# Reading a Protein Interface One Mutation at a Time

The target is a CIA30 family protein from Shewanella.

Target sequence: MINIGQWQIINDTVMGGVSRSQVDTVNRQLHFSGTVSIANNGGFASIKAPISISPVNSTPAVLNPNKPTIKITVKGDGNCYQLRLQTCESIYDSPKNYQSYFTTAANQWQHFYFSHEQFVESYRGQVFPQRPHPNLAALSHIGFLIANQRNQDFHLIIGNIELIDANQTLN

Starting binder, a 63-residue minibinder: MSLDFLTDEKGKQAFARFLREEGIITFEAVRRYLREIAKLFWDYEALSDEEIDEAAAEIQARI

Folding the sequences together gives this model.
């Protein structure tokens, strides 16, 4: 079982950008929407939440911590978004950040599946495909980000986020 | 580039201008601000204290 905490909005405004966004819960669905602007060397909007995994009537064998698949159920607007992950192995280590893209079809509910291999490490806005993939057992935060190097309005509805056993996705 | 504002000169100048307008002027103020936003930014929470100090000095010099 996963637990997702409160969603924080993180826009380019902390560096002087002018993108705007909001996050609201409507009928148990998360609505992430706003306007991305590339003005003032900006160009992104994002939301981030802490995430934890709890045992549910179970042992770790229900979820293989090195091979879980992240499943998201979203209704998009045709925009390309990033799924972002943060991992932290211990309180003494710096967190590591990862990204993977998904492109939505307009006004359609879709499922997207992400194995750990589909993520690349990011650092200071650059990607490092040669670095190791995330250890999803150490997942500490999850988020959504839009940054397509253009001004745009956007609306992403997030209906569900699940961690599922990779063996179940193969069946 | 929106997420690498501490890497290229255009980004550093834009960020320095923003901090000047916000009244964040001294090295200590810039360092504190960077440490605060690094806790929020995806790619920047991995910065060491030394990296934050280096970035703060570079940005402050442009203020």
């Amino acid at each position: 079982m996963i637990n997702i905490g409160q969603w924080q909005i993180i826009n380019d405004t902390v560096m002087g950008g002018v993108s705007r966004s909001q996050v609201d819960t409507v009928n148990r669905q998360l609505h992430f929407s706003g306007t991305v602007s590339i003005a003032n060397n900006g160009g992104f909007a994002s939301i981030k939440a802490p995430i934890s995994i709890s045992p549910v009537n179970s042992t770790p064998a229900v979820l293989n911590p090195n091979k879980p698949t992240i499943k998201i159920t979203v209704k998009g607007d045709g925009n390309c978004y990033q799924l972002r992950l943060q991992t932290c192995e211990s309180i003494y280590d710096s967190p590591k950040n990862y990204q993977s893209y998904f492109t939505t079809a307009a006004n359609q509910w879709q499922h997207f599946y992400f194995s750990h291999e589909q993520f690349v490490e990011s650092y200071r806005g650059q990607v490092f495909p040669q670095r190791p993939h995330p250890n999803l057992a150490a997942l500490s935060h999850i988020g959504f980000l839009i940054a397509n190097q253009r001004n745009q309005d956007f609306h992403l509805i997030i209906g569900n986020i699940e961690l599922i056993d990779a063996n179940q996705t193969l069946n | 580039m929106s997420l690498d504002f501490l890497t290229d000169e255009k980004g550093k100048q834009a960020f320095a201008r923003f901090l000047r307008e916000e009244g964040i002027i001294t090295f200590e103020a810039v360092r504190r601000y960077l440490r605060e936003i690094a806790k929020l930014f995806w790619d920047y929470e991995a910065l060491s204290d030394e990296e934050i100090d280096e970035a703060a000095a570079e940005i402050q010099a442009r203020i």

Every complex here is a computed model of target and binder, and every binding outcome is a prediction drawn from such models, not a measurement.

## The N-terminal loop and the Arg124 region

Trial 1 applies Thr7Tyr/Tyr44Glu to the starting design, which serves as the first template (the best design so far). The result is a predicted loss, so the template stays. Both positions lie in binder loops near the target's Arg124. Thr7 only grazes that residue, while Tyr7 rests against it. Tyr44 lies against Arg124 too, but Glu44 finds no steady partner. Glu44 has the right charge for Arg124 but no aromatic ring, which may be part of the cost. The binder also shifts its pose, losing the contact of its Leu3 with the target's Phe44, so the blame cannot be divided.

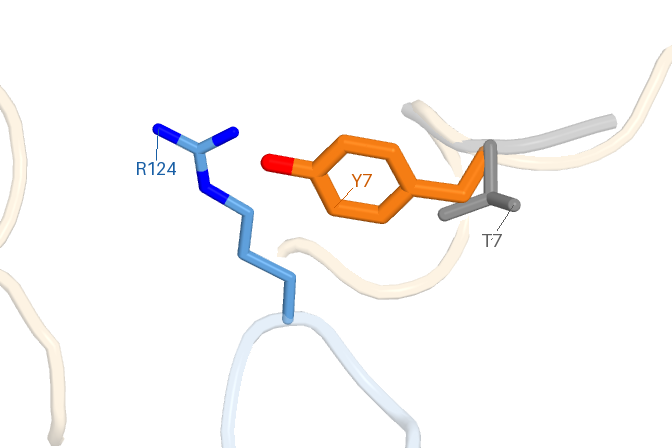
Thr7Tyr beside the target's Arg124, with the old side chain in gray, the new one in orange and the target in blue. Only one of the repeated predictions is pictured each time, with dashes for its possible hydrogen bonds; the description keeps to bonds found in a majority of the models.

Trial 2 is Phe5Glu, and it is predicted to diminish binding; the template is kept. Phe5 sits in the N-terminal loop and covers the target's Met15. Glu5 has only slight contact with Met15, Asn40 and Asn41. A charged side chain is probably a poor match for nonpolar Met15. The binder's Leu6 moves onto Met15, but contacts are lost elsewhere: Leu3 with Phe44, Ala46 with Tyr123, and the hydrogen bond from Trp42 to Ser46.

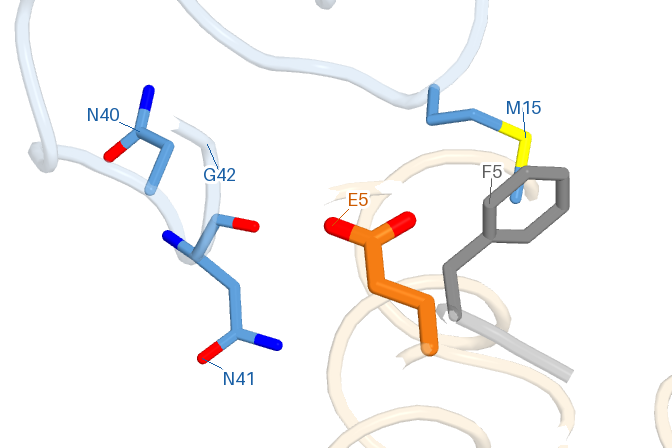
Phe5Glu near the target's Met15, Asn40, Asn41 and Gly42.

## The end of helix 2 and the loop beyond it

Trial 3 combines Leu40Asp/Ala46Gly and brings a predicted gain, so this design becomes the new template. Position 40 is at the end of helix 2, where Leu40 lightly touches the target's Gln8, Ile10 and Lys48. Asp40 instead hydrogen-bonds to Gln8, and its backbone bonds to Lys48. In the following loop, Ala46 gives up its contact with Tyr123, while the backbone of Gly46 hydrogen-bonds to Ser94. Asp plausibly suits the polar Gln8 better than Leu does, but the two mutations arrive together and the credit stays shared.

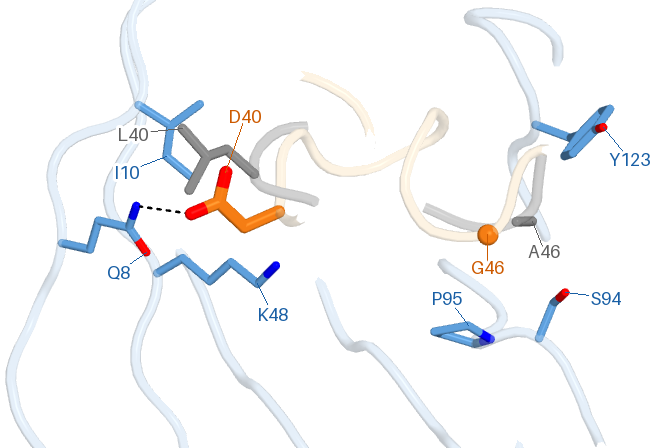
Leu40Asp and Ala46Gly, with the target's Gln8, Ile10, Lys48, Ser94, Pro95 and Tyr123.

Trial 4 changes two acidic residues, Asp40Thr/Asp43Asn. Binding is predicted to weaken, and the template does not change. Thr40 keeps the backbone bond to Lys48 but loses the hydrogen bond to Gln8. Asp43, in the loop after helix 2, forms a salt bridge with the target's Arg84, hydrogen-bonds to Ser122 and to the backbone of Gly125, and touches Tyr123 and Arg124. Asn43 keeps only its contacts with Arg124. Asn carries no charge, so it cannot replace the salt bridge, a likely contributor to the loss. A new salt bridge from the binder's Asp4 to Arg124 does not rescue the design.

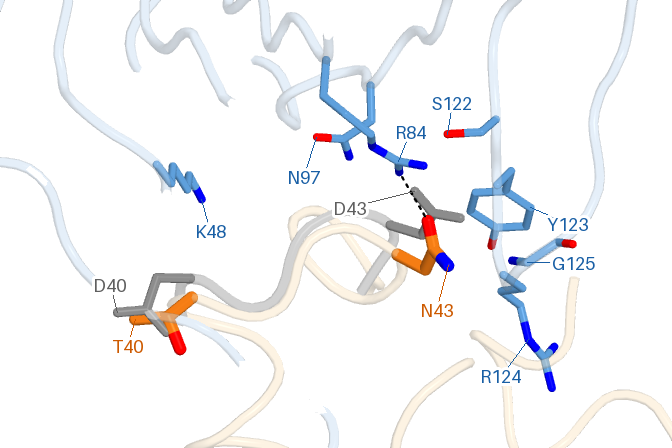
Asp43Asn and Asp40Thr, with the target's Lys48, Arg84, Asn97, Ser122, Tyr123, Arg124 and Gly125.

Trial 5, Leu3Gln/Glu51Ser, gives another predicted loss, and the template is unchanged. Leu3, in the N-terminal loop, covers the target's Phe44 and shares a backbone-to-backbone hydrogen bond with Gly125. Gln3 keeps the first contact but not the second. On helix 3, Glu51 hydrogen-bonds to Tyr123, whereas Ser51 has no steady contact. Ser is shorter and may simply fall short of Tyr123, though the pair does not show which mutation matters more.

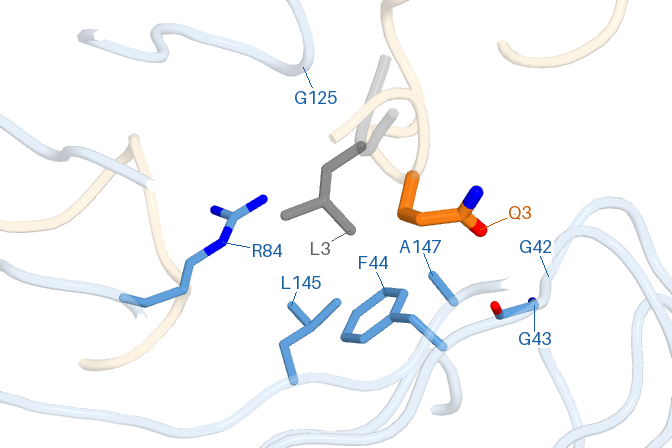
Leu3Gln, with the target's Gly42, Gly43, Phe44, Arg84, Gly125, Leu145 and Ala147.

Trial 6 returns to the end of helix 2 with Asp40Glu. Predicted binding is essentially level with the template, which is retained. Glu40 repeats both of Asp40's interactions, the hydrogen bond to Gln8 and the backbone bond to Lys48. The two residues share a charge and differ by only one carbon in length, which fits the flat result.

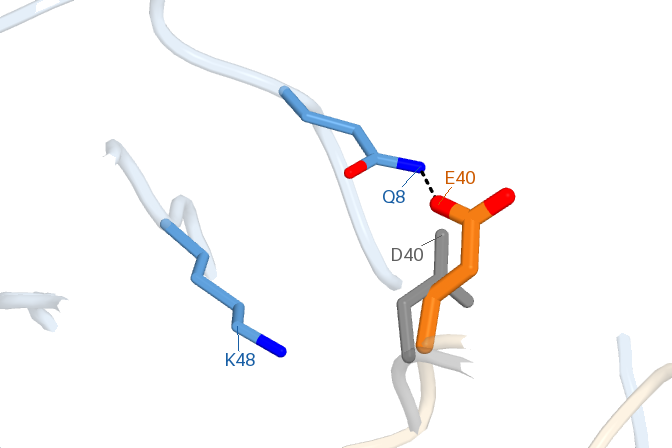
Asp40Glu beside the target's Gln8 and Lys48.

## Helix 1 and the core of the second loop

Trial 7 is Ala14Ser, on helix 1, and no real change in binding is predicted. The template stays. Ala14 rests on the target's Asn41. Ser14 does the same and adds a side-chain hydrogen bond to the backbone of Asn40. On paper that is an improvement, yet the prediction does not reward it, and the contacts do not say why.

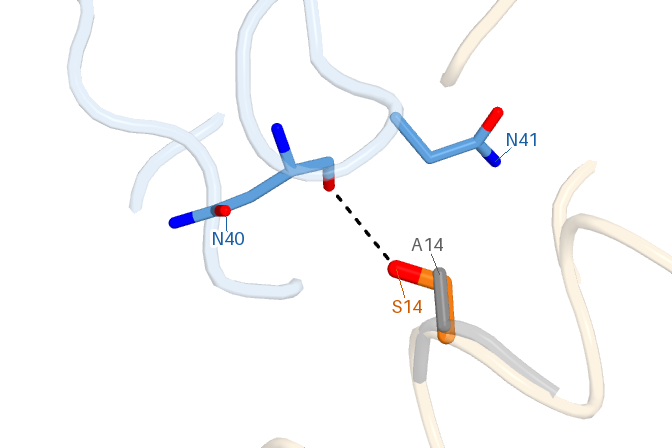
Ala14Ser beside the target's Asn40 and Asn41.

Trial 8 is Trp42Tyr, a predicted loss that leaves the template in place. Trp42, in the loop after helix 2, lies against the target's Ser46, Lys48, Arg84 and Gly143, hydrogen-bonds to Ser46, and makes a backbone bond to Asn97. Tyr42 keeps the Ser46 bond, adds one to the backbone of Ile47, and reaches Ile10 and Leu145. It loses Gly143 and the bond to Asn97. The contact list alone does not explain the drop; Tyr's smaller aromatic surface is one possible reason.

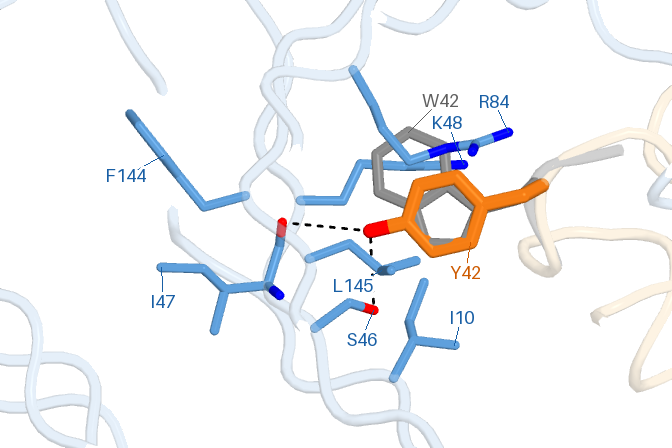
Trp42Tyr, with the target's Ile10, Ser46, Ile47, Lys48, Arg84, Phe144 and Leu145.

Trial 9 pairs Phe18Leu/Asp43Glu, and the predicted loss is large. The template carries on. Leu18, on helix 1, still touches Met15 and Gly16 of the target, as Phe18 does. Glu43 keeps the salt bridge with Arg84 and the hydrogen bond to Ser122, and its side chain bonds to the backbones of Tyr123, Arg124 and Gly125. What goes is Asp43's close contact with Ser122 and Tyr123. So much survives that the contacts hardly account for so large a fall. Both positions change size, and either could be responsible.

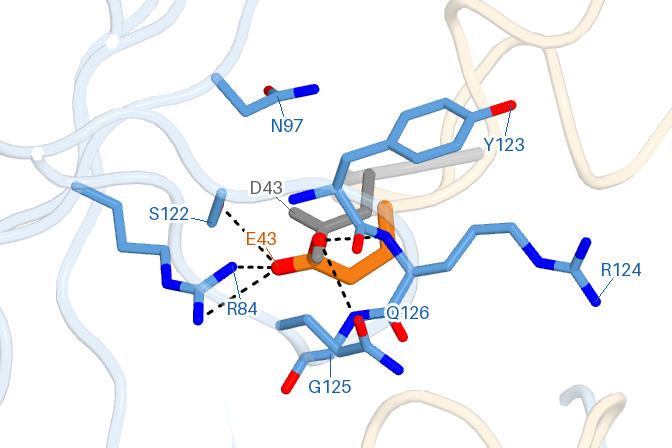
Asp43Glu, with the target's Arg84, Asn97, Ser122, Tyr123, Arg124, Gly125 and Gln126.

Trial 10, Phe18Gln/Trp42Gln, is predicted to diminish binding severely; again the template holds. Phe18 sits on Met15 and Gly16, and Trp42 covers the Ser46, Lys48, Arg84 and Gly143 surface. The model cannot place the mutant reliably, so its new contacts cannot be read. Both mutations swap a large aromatic ring for a smaller polar chain, which probably removes much of the nonpolar contact, but their effects are not separated.

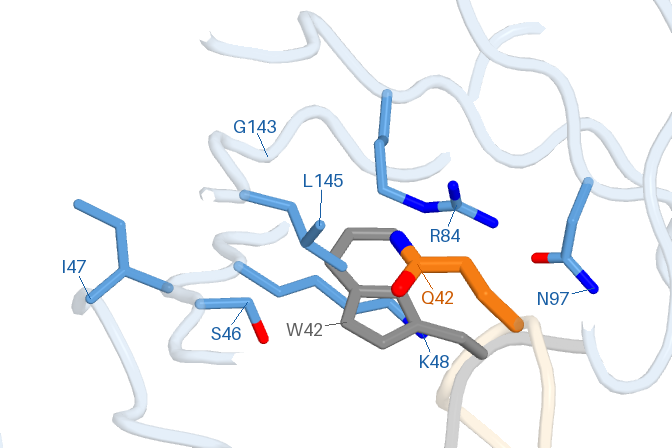
Trp42Gln, with the target's Ser46, Ile47, Lys48, Arg84, Asn97, Gly143 and Leu145.

## From position 40 to helix 3

Trial 11 is Asp40Tyr. It is predicted to boost binding, and the design becomes the new template. Asp40's hydrogen bond to Gln8 disappears. In its place, Tyr40 lies against the target's Ile10 and Val14, while the backbone bond to Lys48 remains. An aromatic ring plausibly suits these nonpolar neighbors better than a charge does. This is a single mutation, so the gain belongs to Tyr40 alone.

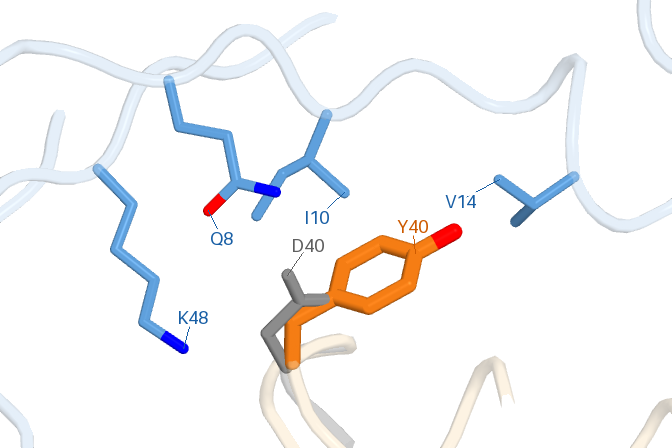
Asp40Tyr, with the target's Gln8, Ile10, Val14 and Lys48.

Trial 12 adds Asp4Gly/Glu45Asn, a further predicted gain, and the template moves to this design. Asp4, in the N-terminal loop, touches the target's Gly125; Gly4 has only faint contact there and with Arg124. In the second loop, Glu45 has a salt bridge with Lys48, a hydrogen bond to Gln86 and contact with Pro95. Asn45 gives up the salt bridge, keeps the other two, and adds a hydrogen bond to Asn97. Asn's neutral, polar side chain may suit Gln86 and Asn97 well, but the pair does not reveal how the gain is shared.

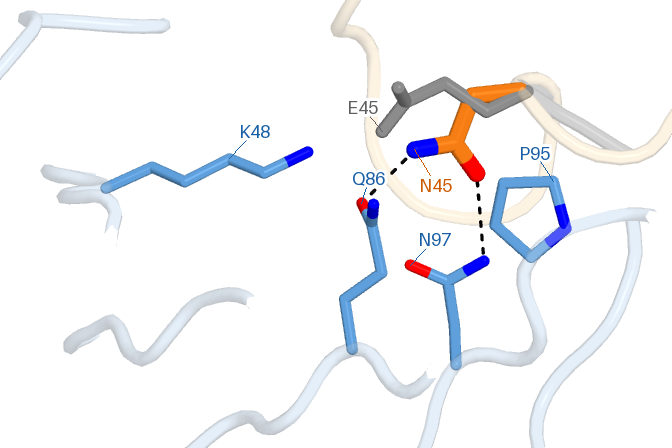
Glu45Asn, with the target's Lys48, Gln86, Pro95 and Asn97.

Trial 13 is Glu51Asp, on helix 3, and predicted binding barely moves. The template remains. Asp51 makes the same hydrogen bond to the target's Tyr123 as Glu51. Both side chains are acidic, and the shorter one evidently still reaches in the model.

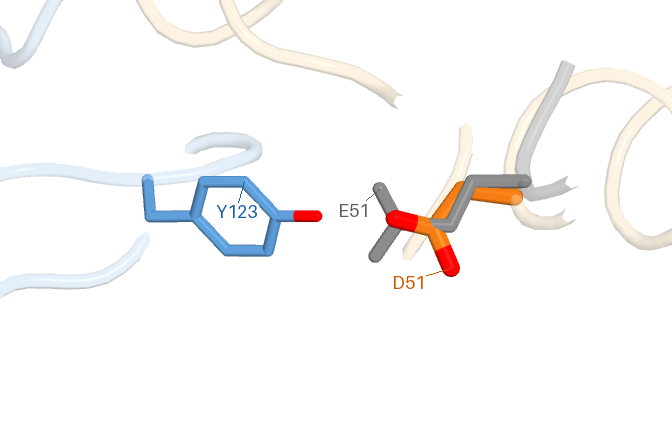
Glu51Asp beside the target's Tyr123.

Trial 14 introduces two positive charges, Phe41Arg/Tyr44Arg. A large loss is predicted, and the template stands. Phe41 fills a nonpolar area formed by the target's Ile10, Val14 and Phe44, while Tyr44 lies on Arg124. The mutant has no dependable modeled position, so its contacts are unknown. The likely problem is charge: one Arg enters a nonpolar area and the other faces a target Arg.

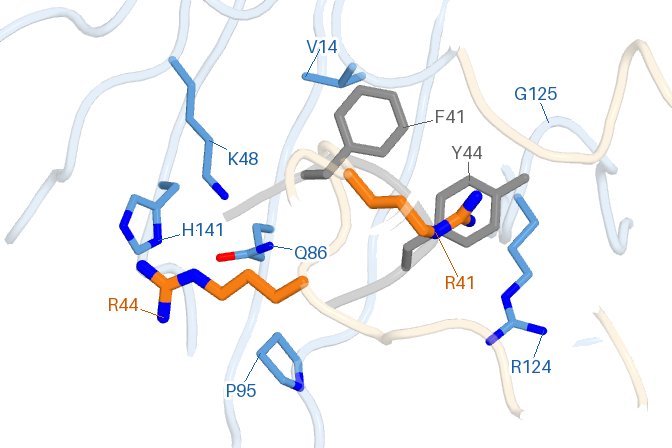
Phe41Arg and Tyr44Arg, with the target's Val14, Lys48, Gln86, Pro95, Arg124, Gly125 and His141.

## The two binder loops side by side

Trial 15 is Leu3Gln/Asn45Pro, with a predicted loss; the template does not move. Gln3 still touches the target's Phe44. Pro45 still touches Pro95 but loses the hydrogen bonds to Gln86 and Asn97, as expected for a side chain with no hydrogen-bonding group. The neighboring Asp43 also loses its backbone-to-backbone bond with Arg124. Either mutation may contribute.

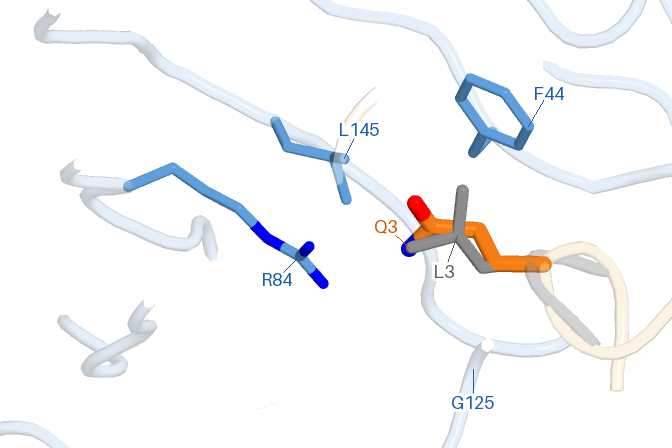
Leu3Gln, with the target's Phe44, Arg84, Gly125 and Leu145.

Trial 16, Phe5Val/Asp43Thr, is predicted to cut binding sharply, and the template is kept. Val5 still touches Met15. Thr43 retains only contact with Arg124, losing the salt bridge with Arg84 and the hydrogen bonds to Ser122, Asn97 and Gly125. Thr has no charge to offer Arg84, a plausible part of the damage. The binder's Ser2 and Leu6 also lose contacts, and Phe5Val may add to the cost.

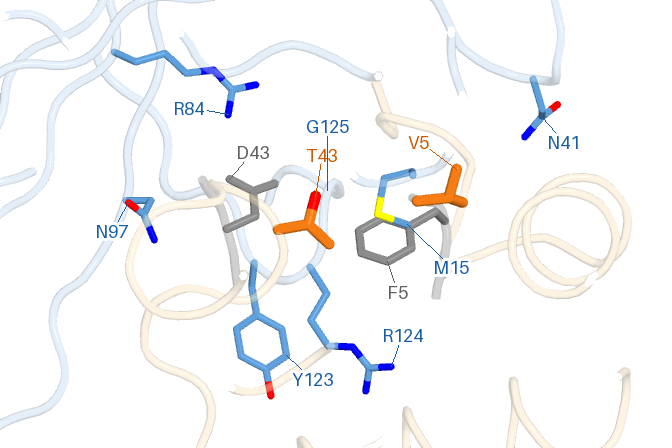
Asp43Thr and Phe5Val, with the target's Met15, Asn41, Arg84, Asn97, Tyr123, Arg124 and Gly125.

Trial 17 tests Ile37Met/Asp43Ile. The predicted loss is again large, and the template is unchanged. Ile37, on helix 2, has only a light touch on the target's Val14, while Asp43 holds its full polar network. The mutant's placement is too uncertain to read contacts from. Ile43 can supply neither a charge nor a side-chain hydrogen bond, so it is the likelier culprit, though the trial does not isolate it.

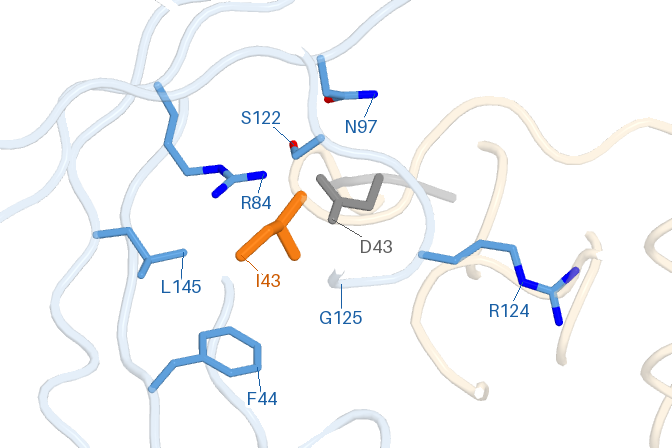
Asp43Ile, laid onto the earlier design's pose, with the target's Phe44, Arg84, Asn97, Ser122, Arg124, Gly125 and Leu145.

Trial 18 is Gly4Ser, and the prediction is a near tie, so the template stays. Ser4 gains contact with the target's Gly125, and Leu3 forms a backbone-to-backbone bond with the same residue. Against that, Ser2 loses Gly43. These small exchanges may roughly cancel.

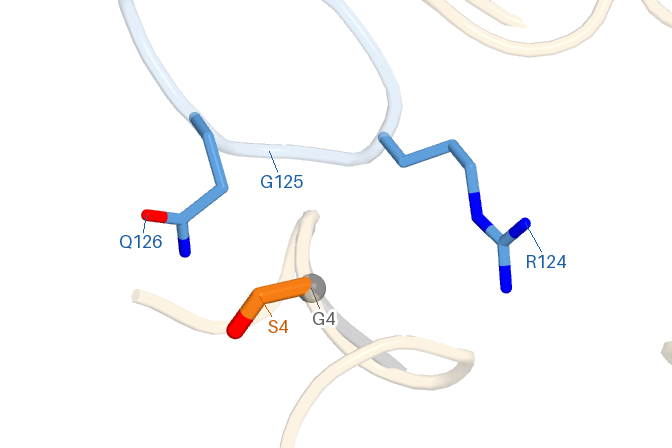
Gly4Ser, with the target's Arg124, Gly125 and Gln126.

Trial 19 is Ser2His/Tyr40Leu, which is predicted to weaken binding greatly; the template is not replaced. His2 keeps Gly42 and Gly43 and adds the target's Phe44 and Ala147. Leu40 keeps its backbone bond to Lys48 but loses the contacts Tyr40 has with Gln8 and Ile10. Losing the aromatic ring may hurt, but the contacts do not fully explain so large a drop, and His2 cannot be cleared.

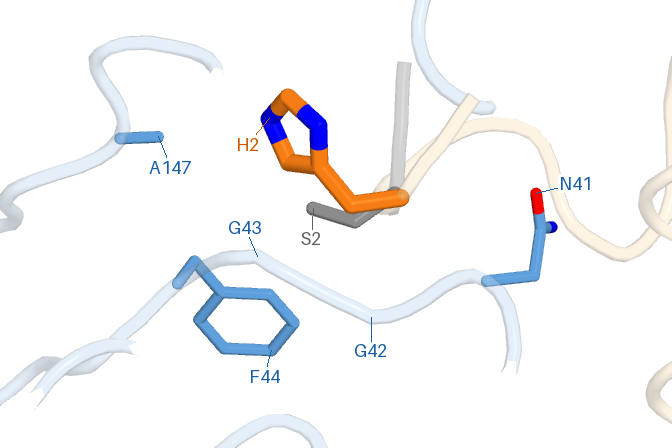
Ser2His, with the target's Asn41, Gly42, Gly43, Phe44 and Ala147.

## The best design and what this target wants

The best design is the one from trial 12. It differs from the start by Asp4Gly, Leu40Tyr, Glu45Asn and Ala46Gly, and its predicted binding is far better.

Final design: MSLGFLTDEKGKQAFARFLREEGIITFEAVRRYLREIAKYFWDYNGLSDEEIDEAAAEIQARI

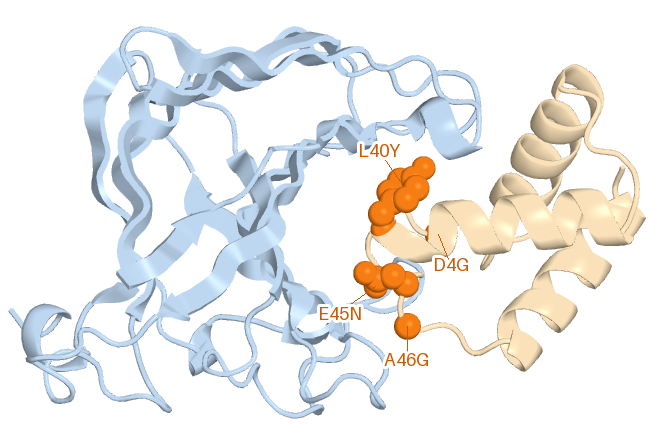
The whole final complex, with the target in pale blue, the binder in pale orange, and the side chains that differ from the start as orange spheres.

The predictions favor a binder that matches nonpolar patches with aromatic rings and places one acid precisely.

Position 43 should stay Asp, facing the target's Arg84 and Ser122. Asn, Glu, Thr and Ile all accompany losses there, though always alongside a second mutation. Even Glu, which keeps the charge, is no safe substitute.

Aromatic residues are favored at 5, 40, 41 and 42. The single mutations support Phe5 over Glu, Trp42 over Tyr, and Tyr40 over Asp. Phe41, Phe18 and Tyr44 look worth keeping too, but they were changed only in pairs.

Position 45 seems to want a side chain that can hydrogen-bond to Gln86 and Asn97; Asn does so in a winning pair, and Pro does not in a losing one. Position 51 accepts either acid facing Tyr123, while Ser appears only in a losing pair. Gly46 arrives with a gain, but its own share is unknown.

Some positions are forgiving: 14 accepts Ala or Ser, and 4 accepts Gly or Ser. Leu3 is best left alone, since Gln appears there in two losing pairs.

The main things to avoid are a charge against Met15, probably Arg near the Ile10, Val14 and Phe44 area or beside Arg124, and the assumption that more contacts mean better binding. Trials 7 and 19 both add contacts at a mutated position without any predicted gain.